# Fitting a nanobody to a bacterial hydrolase

A glutamate on a helix of bacterial L-2-amino-thiazoline-4-carboxylic acid hydrolase meets our starting nanobody in three ways: through hydrogen bonds, a salt bridge and packing against aromatic rings. Around it, the target offers a mix of hydrophobic and charged residues.

Target sequence: MIPSDHFVRFYNEVFKFLDSQGDGELEKYYRLISEQQEMHCLELFRSQGLTGMKAYWDRIAYEENCDMTNTVYPDRFELVMHRCPSLSKVLDNDADPFERYCEHCPGWVVPLLRKAGFHCEYDIMDPAVPQCRMIVYLIERR

Starting nanobody: DVQLQASGGGSVQAGGSLRLSCVASQNISKFFSIGWYRQVPGSQRERVALIGVLRTKYAGSVEGRFTISRDNAKNSIYLQMNNLKPEDSAVYYCRAYKGDTYWGQGTQVTVSS

This is the structural model for those sequences.
């Protein structure tokens, strides 16, 4: 979900606030978000695996008009966000960006995918764009 | 998993300098953030300096005195600490984020007046 400029500024400041409350507070918040997202995608990922992931994120790409490419390979799912719309809005608004802003994406996604039986890796491909990538494998197939 | 090995702590008089090092077991160019935290017994761990995706941030109490840097070829992160004060005494930990949070073993810094 790609928020409006207002919501991006809100996220940016909420994350800063939680970070200021102590080590681990942000991670607790992301874990709660992850648990709430289970109703939307956990069973889809468990029942349809990598194909379910493509279906889920293709829908997000379409609904949010994201420049995102989702590809299923025989042994992995790959998501490339060619220009991150959320981080781009933080940058475009000169909103005193939180240095850990990007951590929120893996913060909720990684625990959920692990619970579904998958290993997830995130990469920053080009921070200036900004461009990132997520790769998902079955746990036993590293 | 990422393993982090911190070193470079020690004792120094106020006004002195120390350089901390942290070596990672994986390619640090792919990390979402890397940085240094410190902890005094009985207190919460506090962020000292962090290199994020967008920018580097320092705690206000160390800005202008401490410099964080990295050497991607050596998978190493550094904290140059100048003009040290007794208040800087703590156990310093390196931290990395790549899908999860990883902590190094602490290295003690002691600044005597």
């Amino acid at each position: 979900m790609i928020p409006s400029d207002h919501f991006v500024r809100f996220y940016n400041e909420v994350f800063k606030f939680l970070d200021s409350q102590g080590d681990g507070e942000l991670e607790k918040y992301y874990r709660l978000i992850s648990e709430q997202q289970e109703m939307h995608c956990l069973e889809l990922f468990r029942s349809q695996g990598l194909t379910g992931m493509k279906a889920y994120w293709d829908r997000i790409a379409y609904e949010e008009n994201c420049d995102m490419t989702n590809t299923v390979y025989p042994d992995r799912f790959e998501l490339v966000m060619h220009r991150c719309p959320s981080l781009s809005k933080v940058l475009d608004n000169d909103a005193d960006p939180f240095e850990r802003y990007c951590e929120h994406c893996p913060g909720w996604v990684v625990p959920l995918l692990r619970k579904a039986g998958f290993h997830c890796e995130y990469d920053i491909m080009d921070p200036a764009v900004p461009q990132c990538r997520m790769i998902v494998y079955l746990i036993e197939r590293r | 998993d990422v393993q982090l090995q911190a070193s470079g702590g020690g004792s120094v008089q106020a006004g002195g300098s120390l350089r901390l090092s942290c070596v990672a077991s994986q390619n640090i160019s792919k990390f979402f953030s890397i940085g240094w935290y410190r902890q005094v017994p009985g207190s919460q761990r506090e962020r000292v300096a962090l290199i994020g995706v967008l920018r580097t941030k320092y705690a206000g109490s160390v800005e202008g005195r401490f410099t964080i840097s990295r050497d991607n070829a050596k998978n190493s992160i550094y904290l140059q600490m100048n003009n040290l004060k007794p208040e800087d005494s703590a156990v310093y930990y390196c931290r990395a984020y790549k899908g999860d949070t990883y902590w190094g073993q602490g290295t003690q810094v002691t600044v005597s007046s």

All structures and binding outcomes here are computed, and none is measured in a laboratory. Each candidate adds one mutation to the template, meaning the best design so far, and is compared with it. Numbering is sequential along each chain rather than an antibody scheme.

## Around the rim: CDR1 and CDR3

Q: The binder's Ser33, in CDR1, hydrogen-bonds to that glutamate, target Glu103. What does Ser33Phe do?

A: Predicted binding is far weaker, so serine stays. The nanobody cannot be placed reliably, leaving no contacts to interpret, though the ring is plausibly too large for this spot.

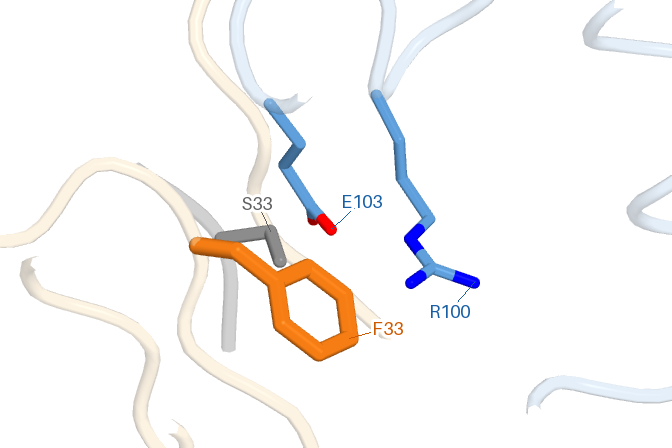
Ser33Phe, with the old side chain in gray, the new one in orange, and target Arg100 and Glu103 in blue. These views use one predicted model apiece and draw its polar contacts as dashes; the description keeps to bonds found in a majority of the models.

Q: Asp100 in the binder's CDR3 forms a salt bridge with target Arg114. Does the longer reach of Asp100Glu matter?

A: The candidate ties with the template in silico and is not kept. Glutamate makes the same salt bridge, so either length appears to serve.

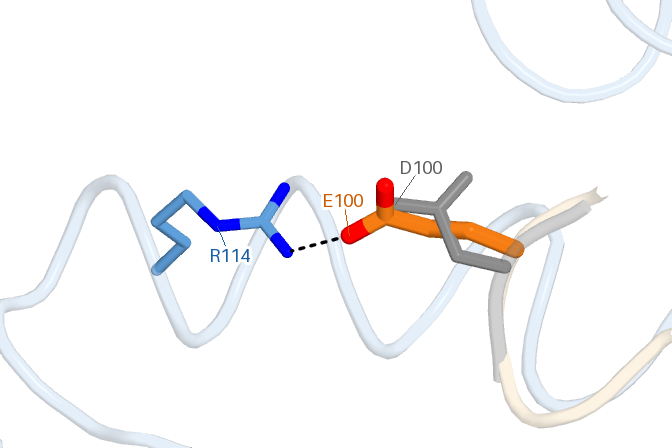
Asp100Glu beside target Arg114.

Q: Next along CDR3, Thr101 only grazes target Glu27. How does Thr101Ile fare?

A: Predicted binding is about the same, and threonine stays. Isoleucine packs against Glu27, and binder Lys30 gains a salt bridge to target Asp123, with no evident net benefit.

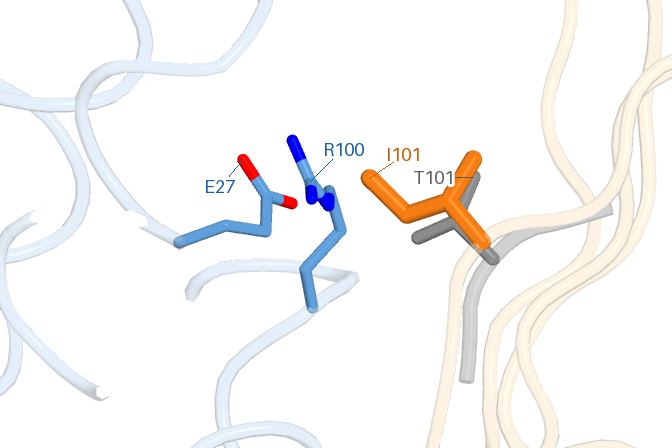
Thr101Ile with target Glu27 and Arg100.

## The hydrophobic patch and the charged edges

Q: Leu54 in CDR2 rests against target Leu87, Leu91 and Pro97. What happens with Leu54Tyr?

A: The modelled interface holds level, so the template is unchanged. Tyrosine keeps Leu87 but trades the other two partners for target Cys102, Pro127 and Pro130. Binder Lys98 also gains a hydrogen bond to the backbone of target Tyr122 and a salt bridge to Asp123. Gains and losses may simply cancel.

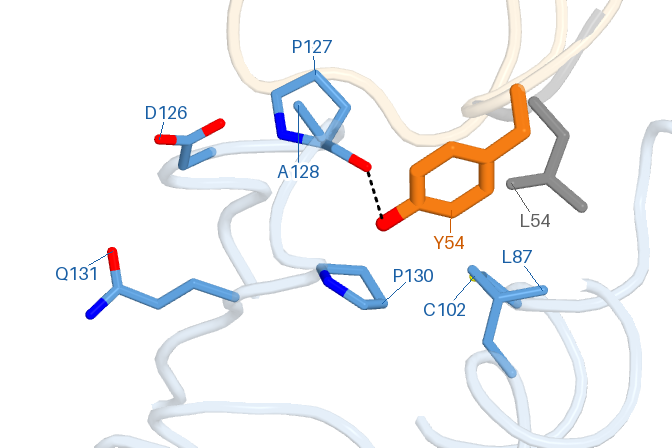
Leu54Tyr among target residues including Leu87, Cys102, Pro127 and Pro130.

Q: Asp100Asn removes the CDR3 charge that pairs with target Arg114. What follows?

A: There is little change in predicted binding, and aspartate stays. Asparagine only brushes target Val110 and Arg114, which suggests the salt bridge contributes little.

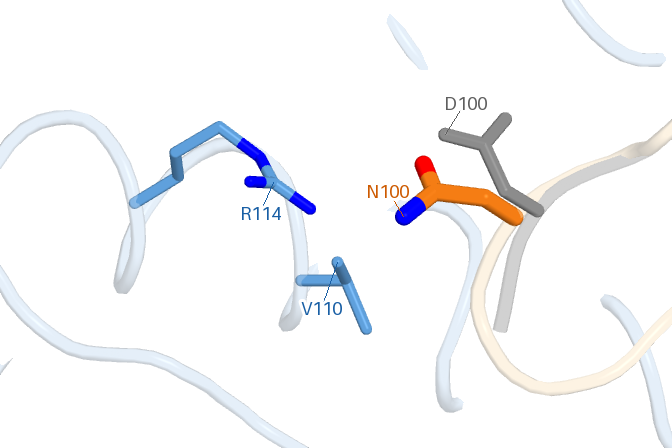
Asp100Asn near target Val110 and Arg114.

Q: Lys30 in CDR1 makes only faint contact with target Tyr122, Asp123 and Ile124. Does Lys30Arg make a difference?

A: It outperforms the template in silico and replaces it. Arginine forms a salt bridge with Asp123 and packs against it and Met125, while its backbone hydrogen-bonds to that of Ile124. Its broad, charged tip may suit this stretch of the target despite the like charge of target Arg133 nearby. Binder Lys98 also engages Tyr122 and Asp123, although those contacts accompanied Leu54Tyr without a gain.

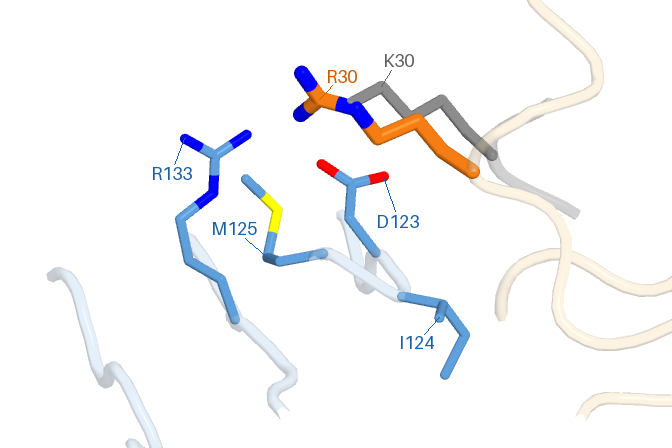
Lys30Arg alongside target Asp123, Ile124, Met125 and Arg133.

## CDR2 beside target Glu99

Q: The binder's Gly52 has no side chain and scarcely meets target Glu99. What does Gly52Arg do next to that acid?

A: The modelled interface deteriorates sharply, and the mutation is dropped. No dependable bound arrangement emerges. The charges are complementary, but there may be no room for arginine.

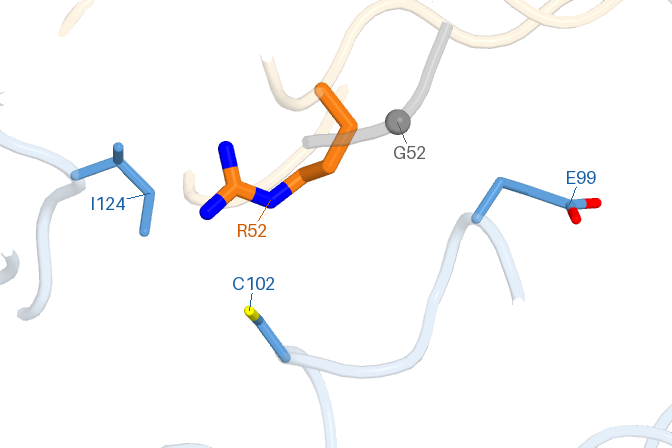
Gly52Arg with target Glu99, Cys102 and Ile124.

Q: Gly52Ile puts a shorter, uncharged side chain at the same glancing contact with Glu99. How does it compare with the template?

A: It underperforms by a wide margin in silico, so glycine stays. Isoleucine packs against target Glu99 and Arg100, but binder Arg30 loses its packing and its backbone hydrogen bond. New salt bridges, from Arg30 to target Glu121 and from binder Asp100 to target Arg31, do not compensate. Both substitutions suggest that this position needs glycine's small size or backbone freedom.

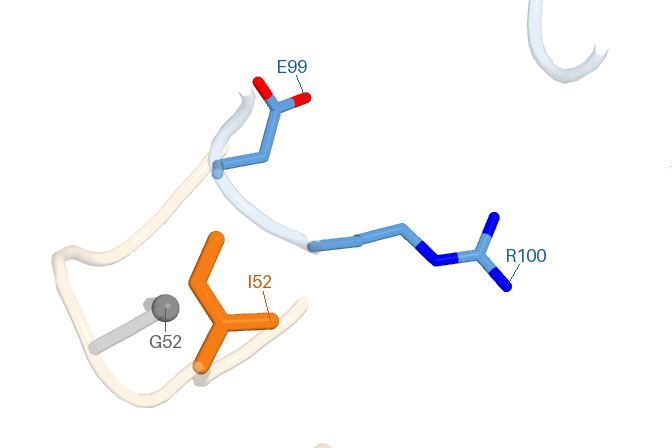
Gly52Ile next to target Glu99 and Arg100.

## CDR1 and CDR3 along the helix and strand

Q: In the current template, binder Asp100 only skims target Arg114. What comes of the bulky Asp100Trp?

A: Predicted binding is essentially unchanged, and the candidate is set aside. Tryptophan lies against target Pro111 and Arg114. Meanwhile, binder Arg30 exchanges its packing and backbone hydrogen bond for a salt bridge to target Glu121. Binder position 100 appears tolerant of both size and charge changes.

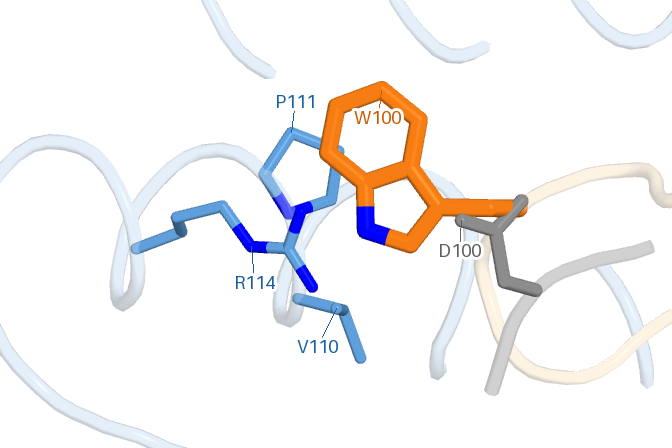
Asp100Trp with target Val110, Pro111 and Arg114.

Q: Binder Arg30 pairs with target Asp123, leans on Met125 and bonds to the backbone of Ile124. What is the effect of Arg30Trp?

A: Predicted binding is weaker, and arginine remains. Tryptophan retains only the packing against Asp123. Since lysine also does less well, neither bulk nor positive charge alone seems to match arginine.

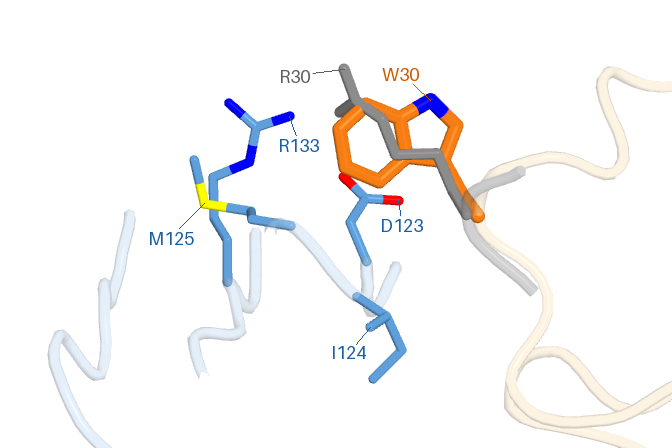
Arg30Trp facing target Asp123, Ile124, Met125 and Arg133.

Q: Ser33Val removes the CDR1 hydroxyl that hydrogen-bonds to target Glu103. How does the interface respond?

A: It performs much like the template in silico, and serine is retained. Valine packs against target Arg100 and Glu103, while binder Arg30, Phe32 and Lys98 each give up some contact. The hydrogen bond looks replaceable, making size the likelier problem with phenylalanine.

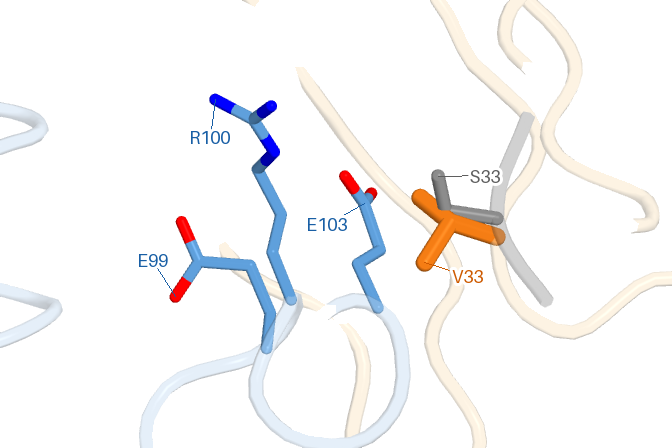
Ser33Val near target Glu99, Arg100 and Glu103.

Q: Lys98 in CDR3 hydrogen-bonds to the backbone of target Tyr122 and forms a salt bridge with Asp123. Where does Lys98Thr lead?

A: The modelled interface improves, and this becomes the template. Threonine only lightly touches target Pro106 and Val110, and binder Arg30 loses its packing and backbone hydrogen bond. The contacts do not explain the gain.

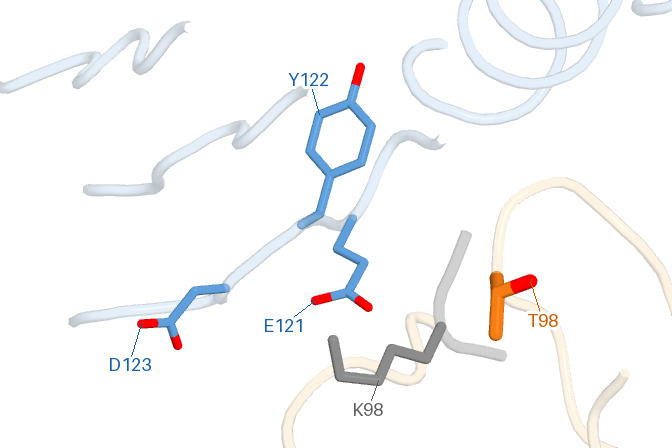
Lys98Thr with target Glu121, Tyr122 and Asp123.

Q: Its CDR3 neighbor Tyr97 now packs against target Glu103. What happens when Tyr97Phe removes the hydroxyl?

A: Predicted binding holds steady, and tyrosine stays. Phenylalanine contacts target Tyr30, Glu103 and Gly107, and binder Arg95 gains a salt bridge to Glu103. The ring probably matters more than the hydroxyl.

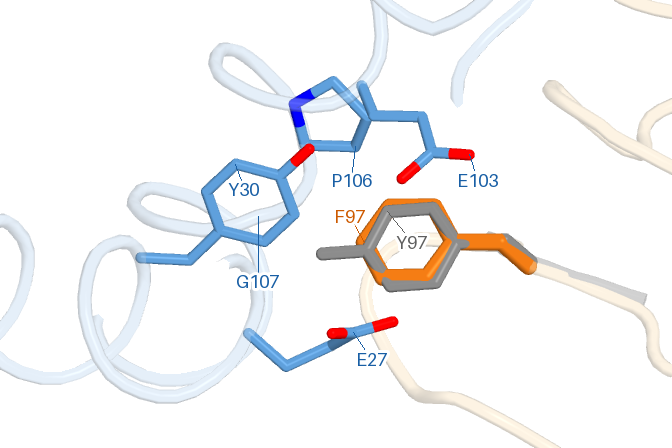
Tyr97Phe among target Glu27, Tyr30, Glu103, Pro106 and Gly107.

## The nonpolar side chains of CDR2

Q: Binder Leu50 lies against the oppositely charged target pair Glu99 and Arg100. How does Leu50Arg perform?

A: It underperforms in silico and is discarded. Arginine forms a salt bridge with Glu99 but also presses against the positive Arg100. Binder Arg55 loses its salt bridge to target Asp96, while binder Tyr97 gains a hydrogen bond to the Glu103 backbone. Repulsion and the lost bridge probably outweigh the additions.

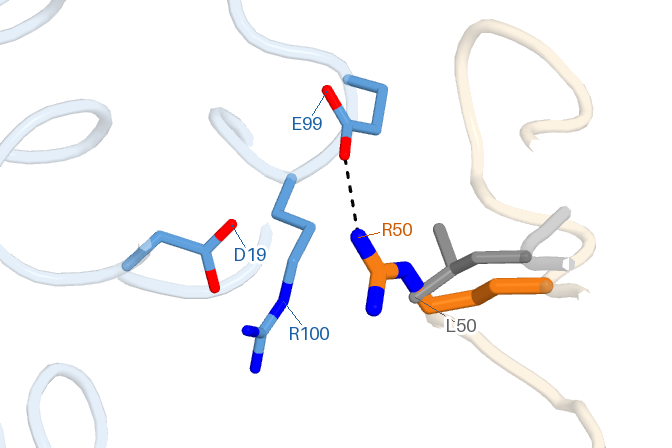
Leu50Arg with target Asp19, Glu99 and Arg100.

Q: Binder Leu54 currently sits on target Leu87 and Leu91. What does shortening it with Leu54Val do?

A: Predicted binding is stronger, and the candidate takes over as the template. Valine keeps both leucine contacts, and binder Tyr97 gains packing against target Tyr30. A compact side chain may let the nanobody settle better, though the neutral tyrosine result shows that size is not the whole story.

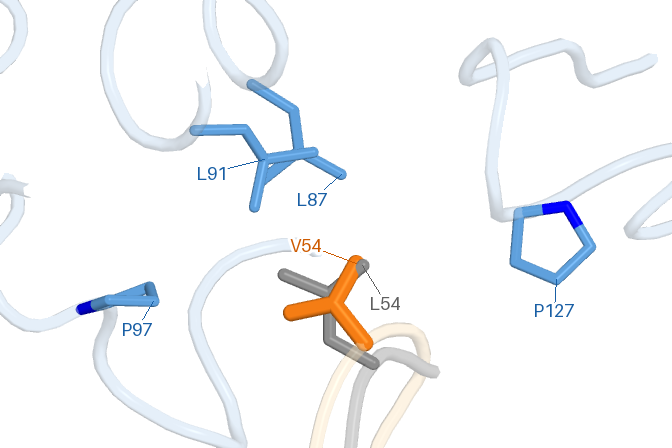
Leu54Val beside target Leu87, Leu91, Pro97 and Pro127.

## CDR1 at the strand edge

Q: Binder Ser29 makes marginal contact with target Ile124. What does Ser29Met change?

A: The two designs are comparable in silico, so the template stands. Methionine packs against Ile124 and their backbones share a hydrogen bond, but the extra contact brings no clear advantage.

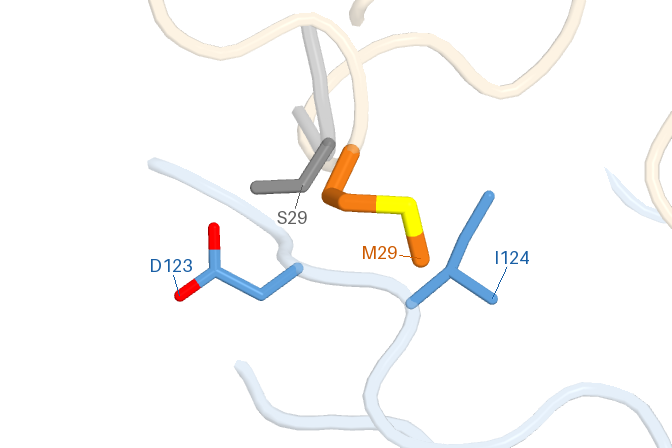
Ser29Met near target Asp123 and Ile124.

## What this target wants from a binder

The best design carries Lys30Arg, Leu54Val and Lys98Thr. Its predicted binding is far stronger than that of the starting nanobody, and its interface is modelled with confidence.

Final nanobody: DVQLQASGGGSVQAGGSLRLSCVASQNISRFFSIGWYRQVPGSQRERVALIGVVRTKYAGSVEGRFTISRDNAKNSIYLQMNNLKPEDSAVYYCRAYTGDTYWGQGTQVTVSS

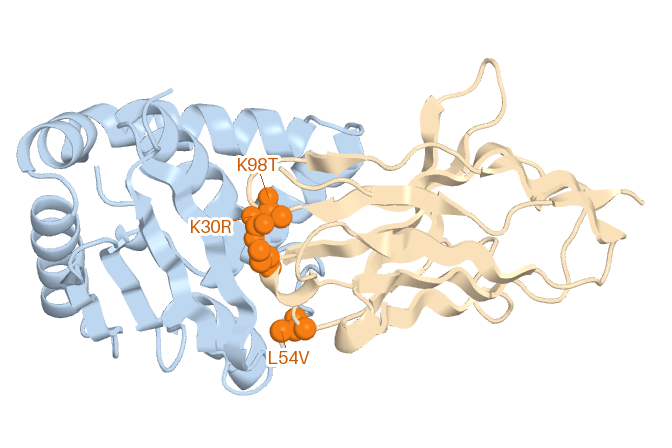
The whole final complex, with the target in pale blue, the binder in pale orange and the mutated side chains as orange spheres.

The predictions favor a hydrophobic core with a polar border. Binder Phe32 and Val53 cover target Cys102 and Ile124, Val54 meets Leu87 and Leu91, and Ser33 and Tyr97 engage Glu103. Around them, binder Arg47, Arg55 and Arg95 pair with target Asp19, Asp96 and Glu27, respectively. These arginines, Phe32 and Val53 are never mutated, so their importance is inferred from contacts alone.

Among the tested binder positions, the predictions favor glycine at 52, a small side chain at 33, leucine over arginine at 50 and valine at 54, with either tyrosine or phenylalanine at 97. They also favor arginine at 30 and threonine at 98, although neither is a major contact in the final model. Positions 29, 100 and 101 tolerate the substitutions tried.

The changes to avoid are a bulky side chain at 52, a large ring at 30 or 33, and a positive charge at 50 beside target Arg100. On this surface, an added contact does not by itself mean stronger predicted binding.